# Substitutions at the interface of an antibody Fv with YcgZ

The antibody Fv covered a largely helical surface in the C-terminal half of YcgZ, a two-component-system connector protein from Erwinia, along with part of its tail. This surface combined hydrophobic side chains with polar and charged neighbours.

Target sequence: MRQDNFDTQTADMSLYFGAHDAAVPSHQETLGEVVMEILKSGMTVNRQSICAKLLSRLADVSEPDLEKHHHELIAMLFGRES

Starting design: VH: QVQLQESGPGLVKPSETLSLTCTVSGFSISRSIWHWVRQAPGKGLEWLGVITSGGHALYNTPFTSRLTISVDTSKNQFSLKLSSVTAADTAVYYCARASSGELDHWGQGTLVTVSS VL: EIVLTQSPDFQSVTPKEKVTITCRASQSVGSDLHWYQQKPDQSPKLLIKHASTLVSGIPSRFSGSGSGTDFTLTINSLEAEDAATYYCQQTQSIDYTFGQGTKLEIK

The two are predicted to dock like this:
């Protein structure tokens, strides 16, 4: 039990910085989740459906590191900025 | 409570650029996803495009060469520019906020007429 | 592009009766289908999100059903103020698209 939780000393400061990195999934993990969600719903997986799902997720995100994460994915997929 | 309001010239000459601004109040523009939709007189709704607070825009395919959507977070505004307009671009233009894709808040709409 | 086809285009209806409007997608949109009401000279108003979820503040006589390609908006006991044009919209895929609209008038 206790070993499944974060340490509360110097590790807390390290986990603070690492938690931002560790709490944010990799781009591969998020894209995998999105693709599986689309496939499980019987829908077509393509650039258009992946981006629509990412936009839907971004609208619900309030944590700044997760916002940045989703912006990075959108930028890689669509490329056109205003 | 969230309010959106379109503003800009109601009359634009053919071949010129249509320019509109949506001012958002009661909500931070950085916290959501923002859309433009239009409706020609007597016709249905047509999705134009979307912008994130980070400035990444996607445009409905027929408009990709003429449409630019931009965001100014310091003014809590986002904008639309449509170049090379014709009479076919005469419409009521709406700005809207997306939740999980659905558009849950709409501006009042502004009629833009393209005429000589 | 995902085309949404609504039926009927137009319906003249009697108050208190049940009204059914359909939306058919050219390919599966899962549950990423939403319904809007637009009264004359007003902006659209979201009624139903994600196929079947009633939006807070919308009267319970409105309901939505369906998934995949076939969706239905139902008004269980029509009231005079429900005279409007109704649109479905899909958000499963860019470009987002709307149905052509269904206009309801009161007899």
């Amino acid at each position: 039990m206790r070993q499944d939780n974060f340490d509360t000393q110097t590790a807390d400061m390290s986990l603070y910085f690492g938690a931002h990195d560790a709490a944010v999934p990799s781009h591969q993990e998020t894209l995998g989740e999105v693709v599986m969600e689309i496939l499980k719903s019987g829908m077509t997986v393509n650039r258009q459906s992946i981006c629509a799902k990412l936009l839907s997720r971004l609208a619900d995100v309030s944590e700044p590191d997760l916002e940045k994460h989703h912006h990075e994915l959108i930028a890689m997929l669509f490329g056109r900025e205003s | 409570q969230v309010q959106l309001q379109e503003s800009g010239p109601g009359l634009v000459k053919p071949s010129e650029t249509l320019s509109l601004t949506c001012t958002v109040s009661g909500f931070s523009i950085s916290r959501s996803i923002w859309h433009w939709v239009r409706q020609a007189p007597g016709k249905g709704l047509e999705w134009l495009g979307v912008i994130t607070s980070g400035g990444h825009a996607l445009y409905n395919t027929p408009f990709t060469s003429r449409l630019t959507i931009s965001v100014d977070t310091s003014k809590n505004q986002f904008s639309l520019k449509l170049s090379s307009v014709t009479a076919a671009d005469t419409a009521v233009y709406y700005c809207a906020r997306a939740s999980s894709g659905e558009l849950d808040h709409w501006g009042q709409g502004t009629l833009v007429t393209v005429s000589s | 592009e995902i085309v949404l086809t609504q039926s009927p285009d137009f319906q003249s209806v009697t108050p208190k009766e049940k009204v059914t409007i359909t939306c058919r997608a050219s390919q599966s949109v899962g549950s990423d289908l939403h319904w809007y009401q637009q009264k004359p000279d007003q902006s659209p108003k979201l009624l139903i999100k994600h196929a079947s979820t009633l939006v807070s503040g919308i009267p319970s006589r409105f309901s939505g059903s369906g998934s995949g390609t076939d969706f239905t908006l139902t008004i269980n006991s029509l009231e005079a103020e429900d005279a409007a044009t109704y649109y479905c919209q899909q958000t499963q895929s860019i470009d987002y698209t709307f149905g052509q609209g269904t206009k309801l008038e009161i007899k």

All structures and binding changes were computed by a predictive model, and none was measured. Each variant was built on, and compared with, the best design so far, called the incumbent. Binder residues are marked VH or VL and numbered sequentially along each chain.

## Variant 1

VH Gly54Lys seemed to enhance predicted affinity. The glycine, in CDR-H2, had only grazed target His71, whereas the lysine packed against it. The long aliphatic stem of lysine probably supplied a surface for the histidine ring that glycine could not offer. This variant became the incumbent.

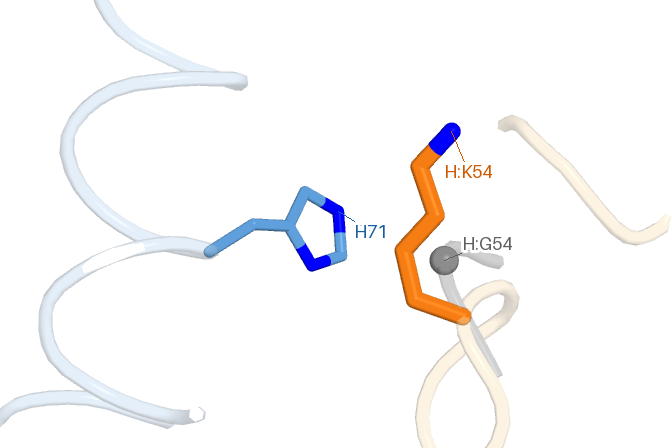
VH Gly54Lys beside target His71, with the old residue in gray, the new side chain in orange and the target in blue. Here and below, any dashes link polar atoms that lie close in one sampled model; the text goes by what most predictions agree on, which may be fewer bonds.

## Variant 2

Following VH Ile33Leu + VH Ser53Tyr + VL Ser93Tyr + VL Ile94Ala, the complex was predicted to be far less stable. In the incumbent, VH Ile33 of CDR-H1 lay against target Leu55, Leu58 and Ala59, and VL Ile94 of CDR-L3 against target Gln48 and Ala52. The variant could not be placed reliably and was dropped. Crowding by the tyrosines or lost packing at VL 94 was plausible, but no cause was isolated.

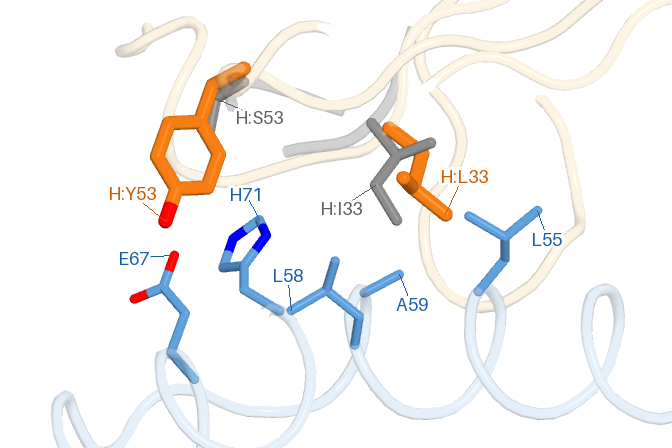
VH Ile33Leu + VH Ser53Tyr, overlaid on the incumbent's pose near target Leu55, Leu58, Ala59 and His71.

## Variant 3

The computed effect of VH Leu58Asp + VH Ser100Gly + VL Ser93Ala on binding was favorable. In CDR-H2, VH Leu58 had contacted target Cys51 and Phe78; the aspartate kept the latter contact and formed a salt bridge with target Arg47. In CDR-H3, VH 100 lost its hydrogen bonds to target Ser56 and Asp60, while VL Ala93 extended its packing from target Ser49 to Gln48 as well. The new charge pair was a likely contributor, though it was not tested alone. All three substitutions were carried forward.

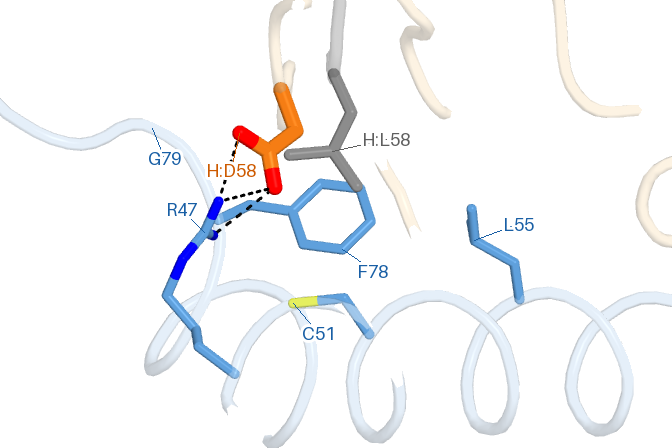
VH Leu58Asp with target Arg47, Cys51, Leu55 and Phe78.

## Variant 4

Computationally, the binder carrying VL Gln92His bound less well than the incumbent. Both side chains at this CDR-L3 position rested on target Met43, so the contacts did not explain the loss. Glutamine was retained.

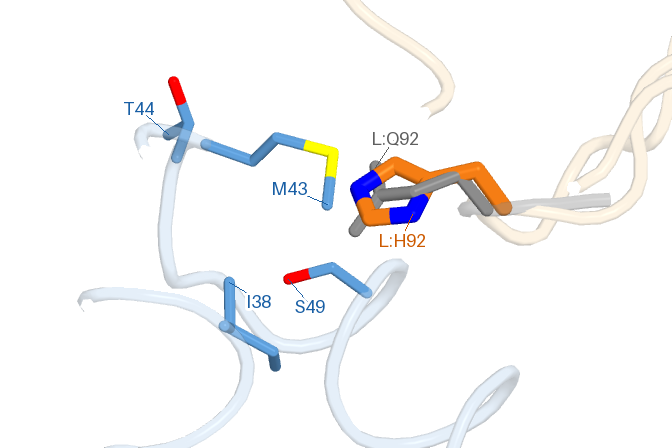
VL Gln92His with target Ile38, Met43, Thr44 and Ser49.

## Variant 5

VH Gly100Ser appeared to leave predicted affinity intact. The restored serine only brushed target Ser56, Ala59 and Asp60, without recovering its earlier hydrogen bonds. Elsewhere, VH Gly55 and VH His56 gained hydrogen bonds to target Ser82 and Glu81, respectively, with no net benefit. Glycine stayed, although it had probably not driven the gain in variant 3.

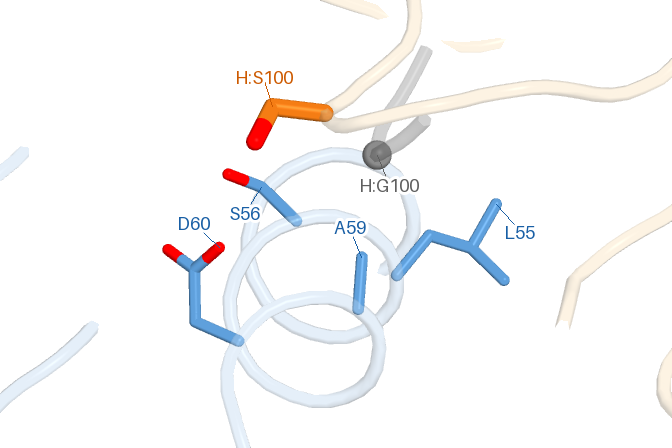
VH Gly100Ser with target Ser56, Ala59 and Asp60.

## Variant 6

Following VH Ser53Gly, the modelled complex was about equally stable. This CDR-H2 serine had made marginal contact with target His71, and glycine made no consistent contact, suggesting that the hydroxyl contributed little. The incumbent was unchanged.

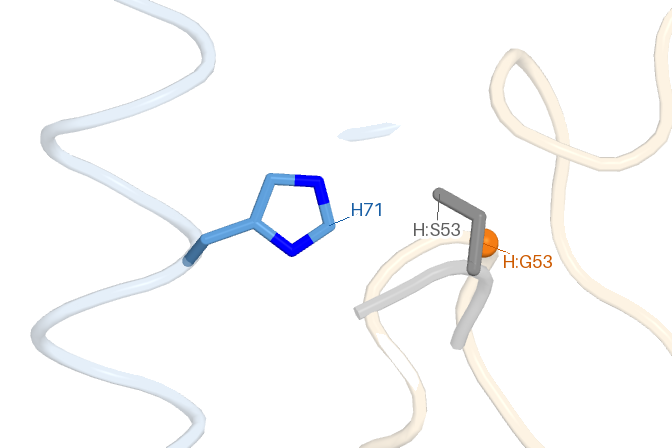
VH Ser53Gly beside target His71.

## Variant 7

The predicted effect of VH Lys54Thr + VH His56Tyr + VL Gln92Ile + VL Ile94Tyr on binding was strongly detrimental. The replaced VH residues had packed against target His71, Ile74 and Ala75, and the VL residues against target Met43, Gln48 and Ala52. No dependable pose emerged, and the variant was discarded. Losing the lysine's reach or introducing bulky rings may have spoiled the fit.

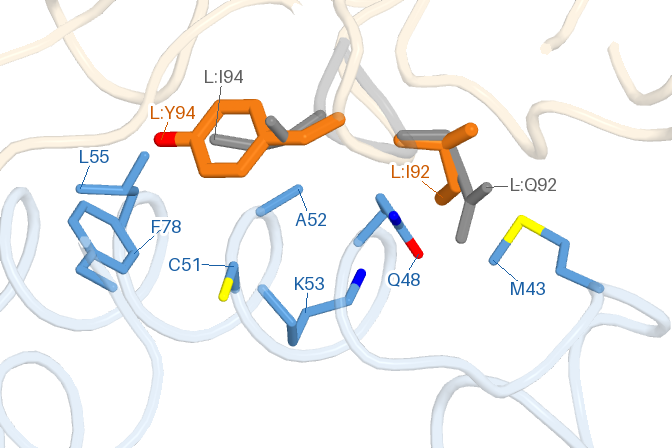
VL Ile94Tyr + VL Gln92Ile, overlaid on the incumbent's pose near target Met43, Gln48 and Ala52.

## Variant 8

Computationally, the binder carrying VL Tyr96Leu bound far less well than the incumbent. The CDR-L3 tyrosine had lightly touched target Ala52 and Leu55, whereas leucine only grazed target Gln48. In addition, VH Val50 lost its packing against target Leu55, and VL Ala93 against target Gln48 and Ser49. In this design, the tyrosine may therefore have helped to position its neighbours. It was retained.

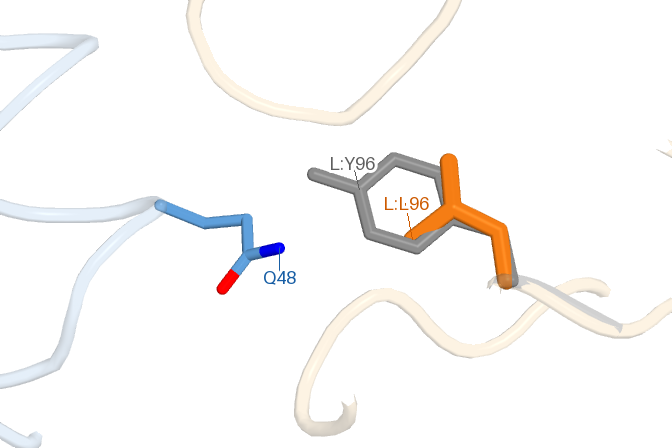
VL Tyr96Leu near target Gln48, with the incumbent overlaid on the variant's pose.

## Variant 9

VH Thr52Arg + VH Ser53Asn + VL Gln27Asn seemed to diminish predicted affinity sharply. VH Thr52 in CDR-H2 had nestled against target His71 and Ile74, while VH Ser53 and VL Gln27, the latter in CDR-L1, had made only glancing contacts. A long, charged arginine may have been hard to fit in place of threonine, but there was no reliable pose to confirm this. The incumbent stood.

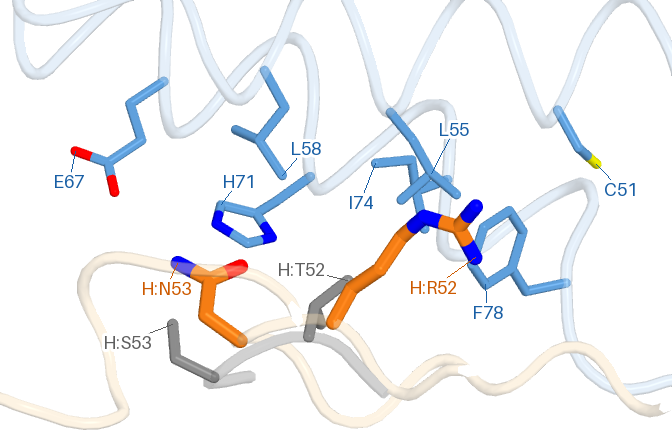
VH Thr52Arg + VH Ser53Asn, overlaid on the incumbent's pose near target Leu58, His71 and Ile74.

## Variant 10

Following VH Ile33Leu + VH His56Ile + VH Asp58Leu + VL Ala93Ser, the complex was predicted to be less stable, and the pose shifted. VH Leu58 lay against target Leu55 and Phe78 but could not pair with target Arg47, and VL Ser93 held target Gln48 and Ser49 only loosely. VH Leu33 added target Ala59, while VH Ile56 exchanged target Ile74 for His71. The new packing apparently failed to offset the losses, and no substitution was kept.

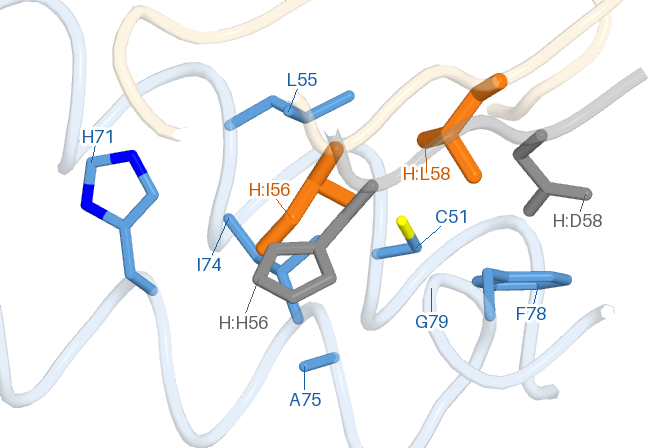
VH His56Ile + VH Asp58Leu with target Leu55, His71, Ala75 and Phe78.

## Variant 11

The computed effect of VH Ile29Val + VH Ile33Val + VH His56Leu + VL Ile94Leu on binding was favorable. VH Leu56 kept the histidine's contacts with target Ile74 and Ala75 and added His71 and Phe78, suggesting that a flexible aliphatic side chain suited this mostly nonpolar patch. VH Val33 traded target Leu55 for Ala59, while VL Leu94 moved from target Ala52 onto Leu55 and preserved its backbone hydrogen bond to target Gln48.

VH 29, in CDR-H1, had no persistent contact before or after. Elsewhere, VH Arg31 gained packing against target Ser62, and VH Thr52 a hydrogen bond to target His71. Credit could not be divided among the four substitutions, which all entered the incumbent.

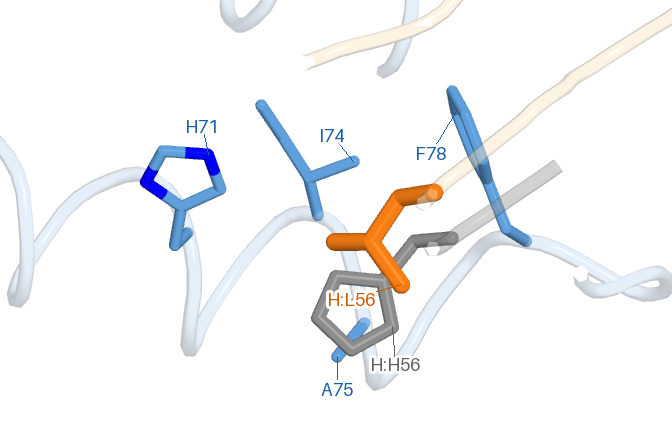
VH His56Leu with target His71, Ile74, Ala75 and Phe78.

## Variant 12

Computationally, the binder carrying VH Arg31Met + VH Ser32Asp + VH Tyr59Arg + VL Gly30Glu bound much more weakly than the incumbent. In CDR-H1, methionine forfeited the arginine's salt bridge with target Glu67 and its hydrogen bond to the backbone of target Ser62. The adjacent aspartate made the loop more negative still, probably a poor match for that glutamate. In CDR-H2, VH Arg59 lost the tyrosine's contact with target Arg80, perhaps through repulsion. VL Glu30 in CDR-L1 gained packing against target Ser41, but the variant was dropped.

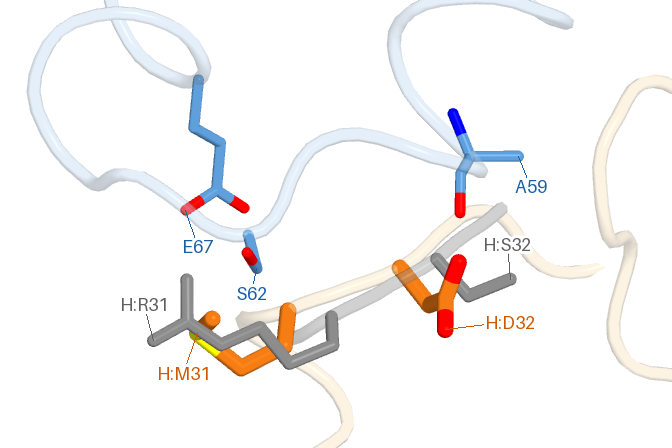
VH Arg31Met + VH Ser32Asp with target Ala59, Ser62 and Glu67.

## Variant 13

VH Arg31Lys + VH Gly55Lys + VL Tyr96Ile seemed to leave predicted affinity intact. VH Lys31 preserved the bonds to target Glu67 and Ser62, consistent with either basic residue serving there. VH Lys55 lost the glycine's backbone hydrogen bonds to target Ser82, and VL Ile96 lost contact with target Ala52. New packing of VL Leu94 against target Cys51 and Ala52 may have compensated. A ring at VL 96 was thus dispensable in this combination, although the incumbent remained.

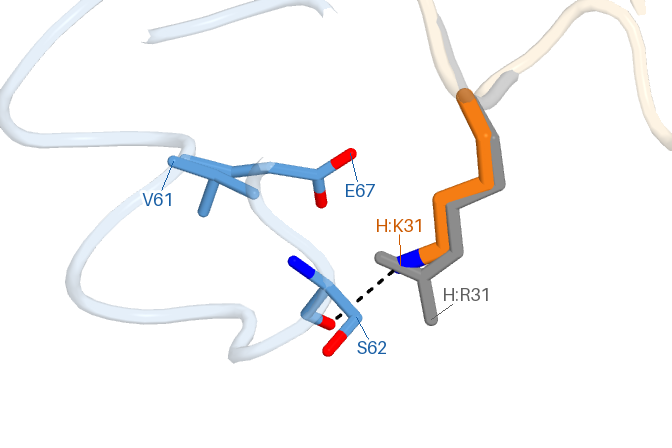
VH Arg31Lys with target Val61, Ser62 and Glu67.

## Variant 14

Following VH Arg31Asn + VH Asp58Leu + VL Thr91Leu + VL Tyr96Phe, the modelled complex was less stable. The salt bridges to target Glu67 and Arg47 both disappeared, and VH Leu56 and VH Tyr59 lost packing. In CDR-L3, VL Leu91 still only skimmed target Ala52, while VL Phe96 added target Leu55. Hydrophobic contact again appeared a poor exchange for charge pairing, and the variant was set aside.

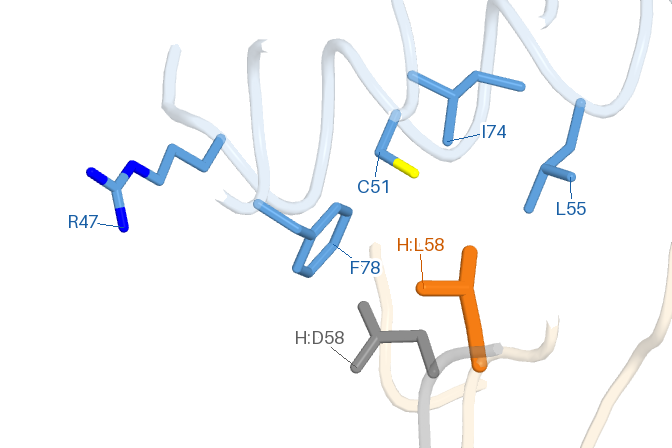
VH Asp58Leu with target Arg47, Leu55 and Phe78.

## Variant 15

The predicted effect of VH Tyr59Phe on binding was neutral. Removing the hydroxyl loosened the contact with target Arg80, implying that close packing there mattered little. Tyrosine was retained.

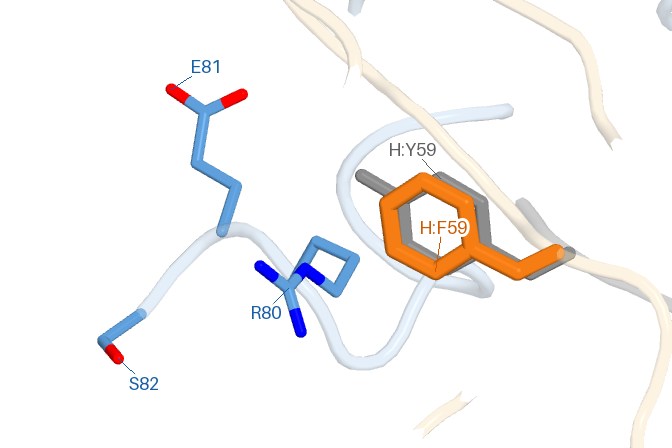
VH Tyr59Phe with target Arg80, Glu81 and Ser82.

## Variant 16

Computationally, the binder carrying VH Val33Asn + VH Thr52Leu + VL Ala93Ser bound far less favorably than the incumbent. VH Asn33 hydrogen-bonded to the backbone of target Leu55 but gave up packing against target Leu58 and Ala59. VH Leu52 reached more of the hydrophobic surface yet lost the hydrogen bond to target His71, and VL Ser93 no longer packed against target Gln48. A polar amide among leucines, or excess bulk at VH 52, may have been responsible. None was adopted.

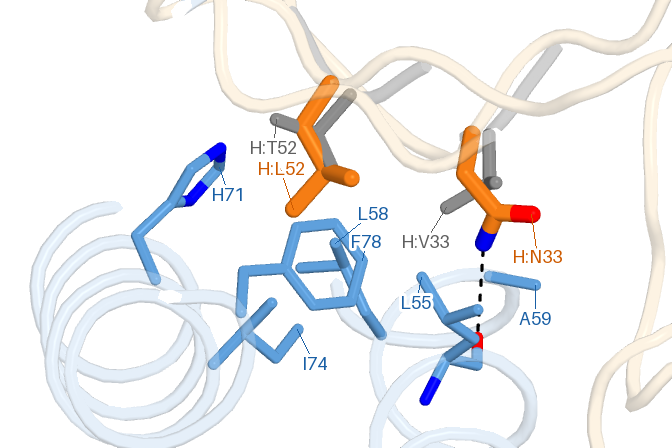
VH Thr52Leu + VH Val33Asn with target Leu55, Leu58, Ala59 and His71.

## Final design and target preferences

Variant 11 was the best design and was predicted to bind far better than the start. It carried VH Ile29Val + Ile33Val + Gly54Lys + His56Leu + Leu58Asp + Ser100Gly and VL Ser93Ala + Ile94Leu, and its interface was modelled with confidence.

Final design: VH: QVQLQESGPGLVKPSETLSLTCTVSGFSVSRSVWHWVRQAPGKGLEWLGVITSKGLADYNTPFTSRLTISVDTSKNQFSLKLSSVTAADTAVYYCARASGGELDHWGQGTLVTVSS VL: EIVLTQSPDFQSVTPKEKVTITCRASQSVGSDLHWYQQKPDQSPKLLIKHASTLVSGIPSRFSGSGSGTDFTLTINSLEAEDAATYYCQQTQALDYTFGQGTKLEIK

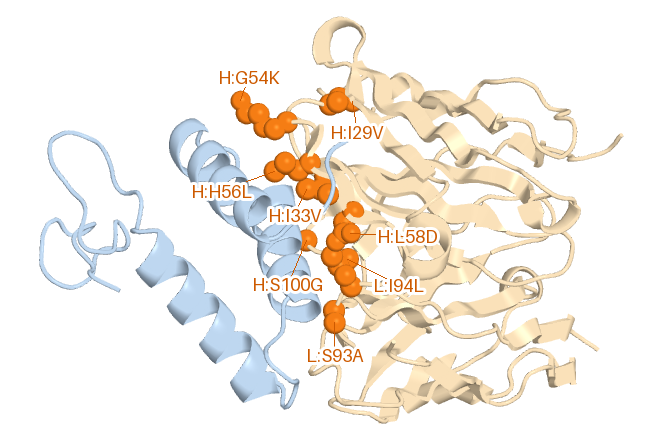
The final complex, with the target in pale blue, the binder in pale orange and side chains that differ from the start as orange spheres.

The predictions favored moderately sized aliphatic side chains over the target's helices: valine at VH 33 against target Leu58 and Ala59, leucine at VH 56 against target Ile74, Ala75 and Phe78, and alanine and leucine at VL 93 and 94 around target Gln48. Target His71 was best served by a small hydrogen-bonding threonine at VH 52 and a long lysine at VH 54. Complementary charges flanked this packing, with aspartate at VH 58 facing target Arg47, a basic residue at VH 31 facing target Glu67, and the unvaried VL Asp32 facing target Lys53. Most of these preferences were inferred from combined substitutions; only VH Gly54Lys gave a gain in isolation.

The predictions disfavored combinations that removed the salt bridges, enlarged VH 52, made VH 33 polar or put tyrosine at VL 93 or 94. Glutamine was preferred to histidine at VL 92, and tyrosine was the safest choice at VL 96, where the cost of replacement varied with the residue and its context.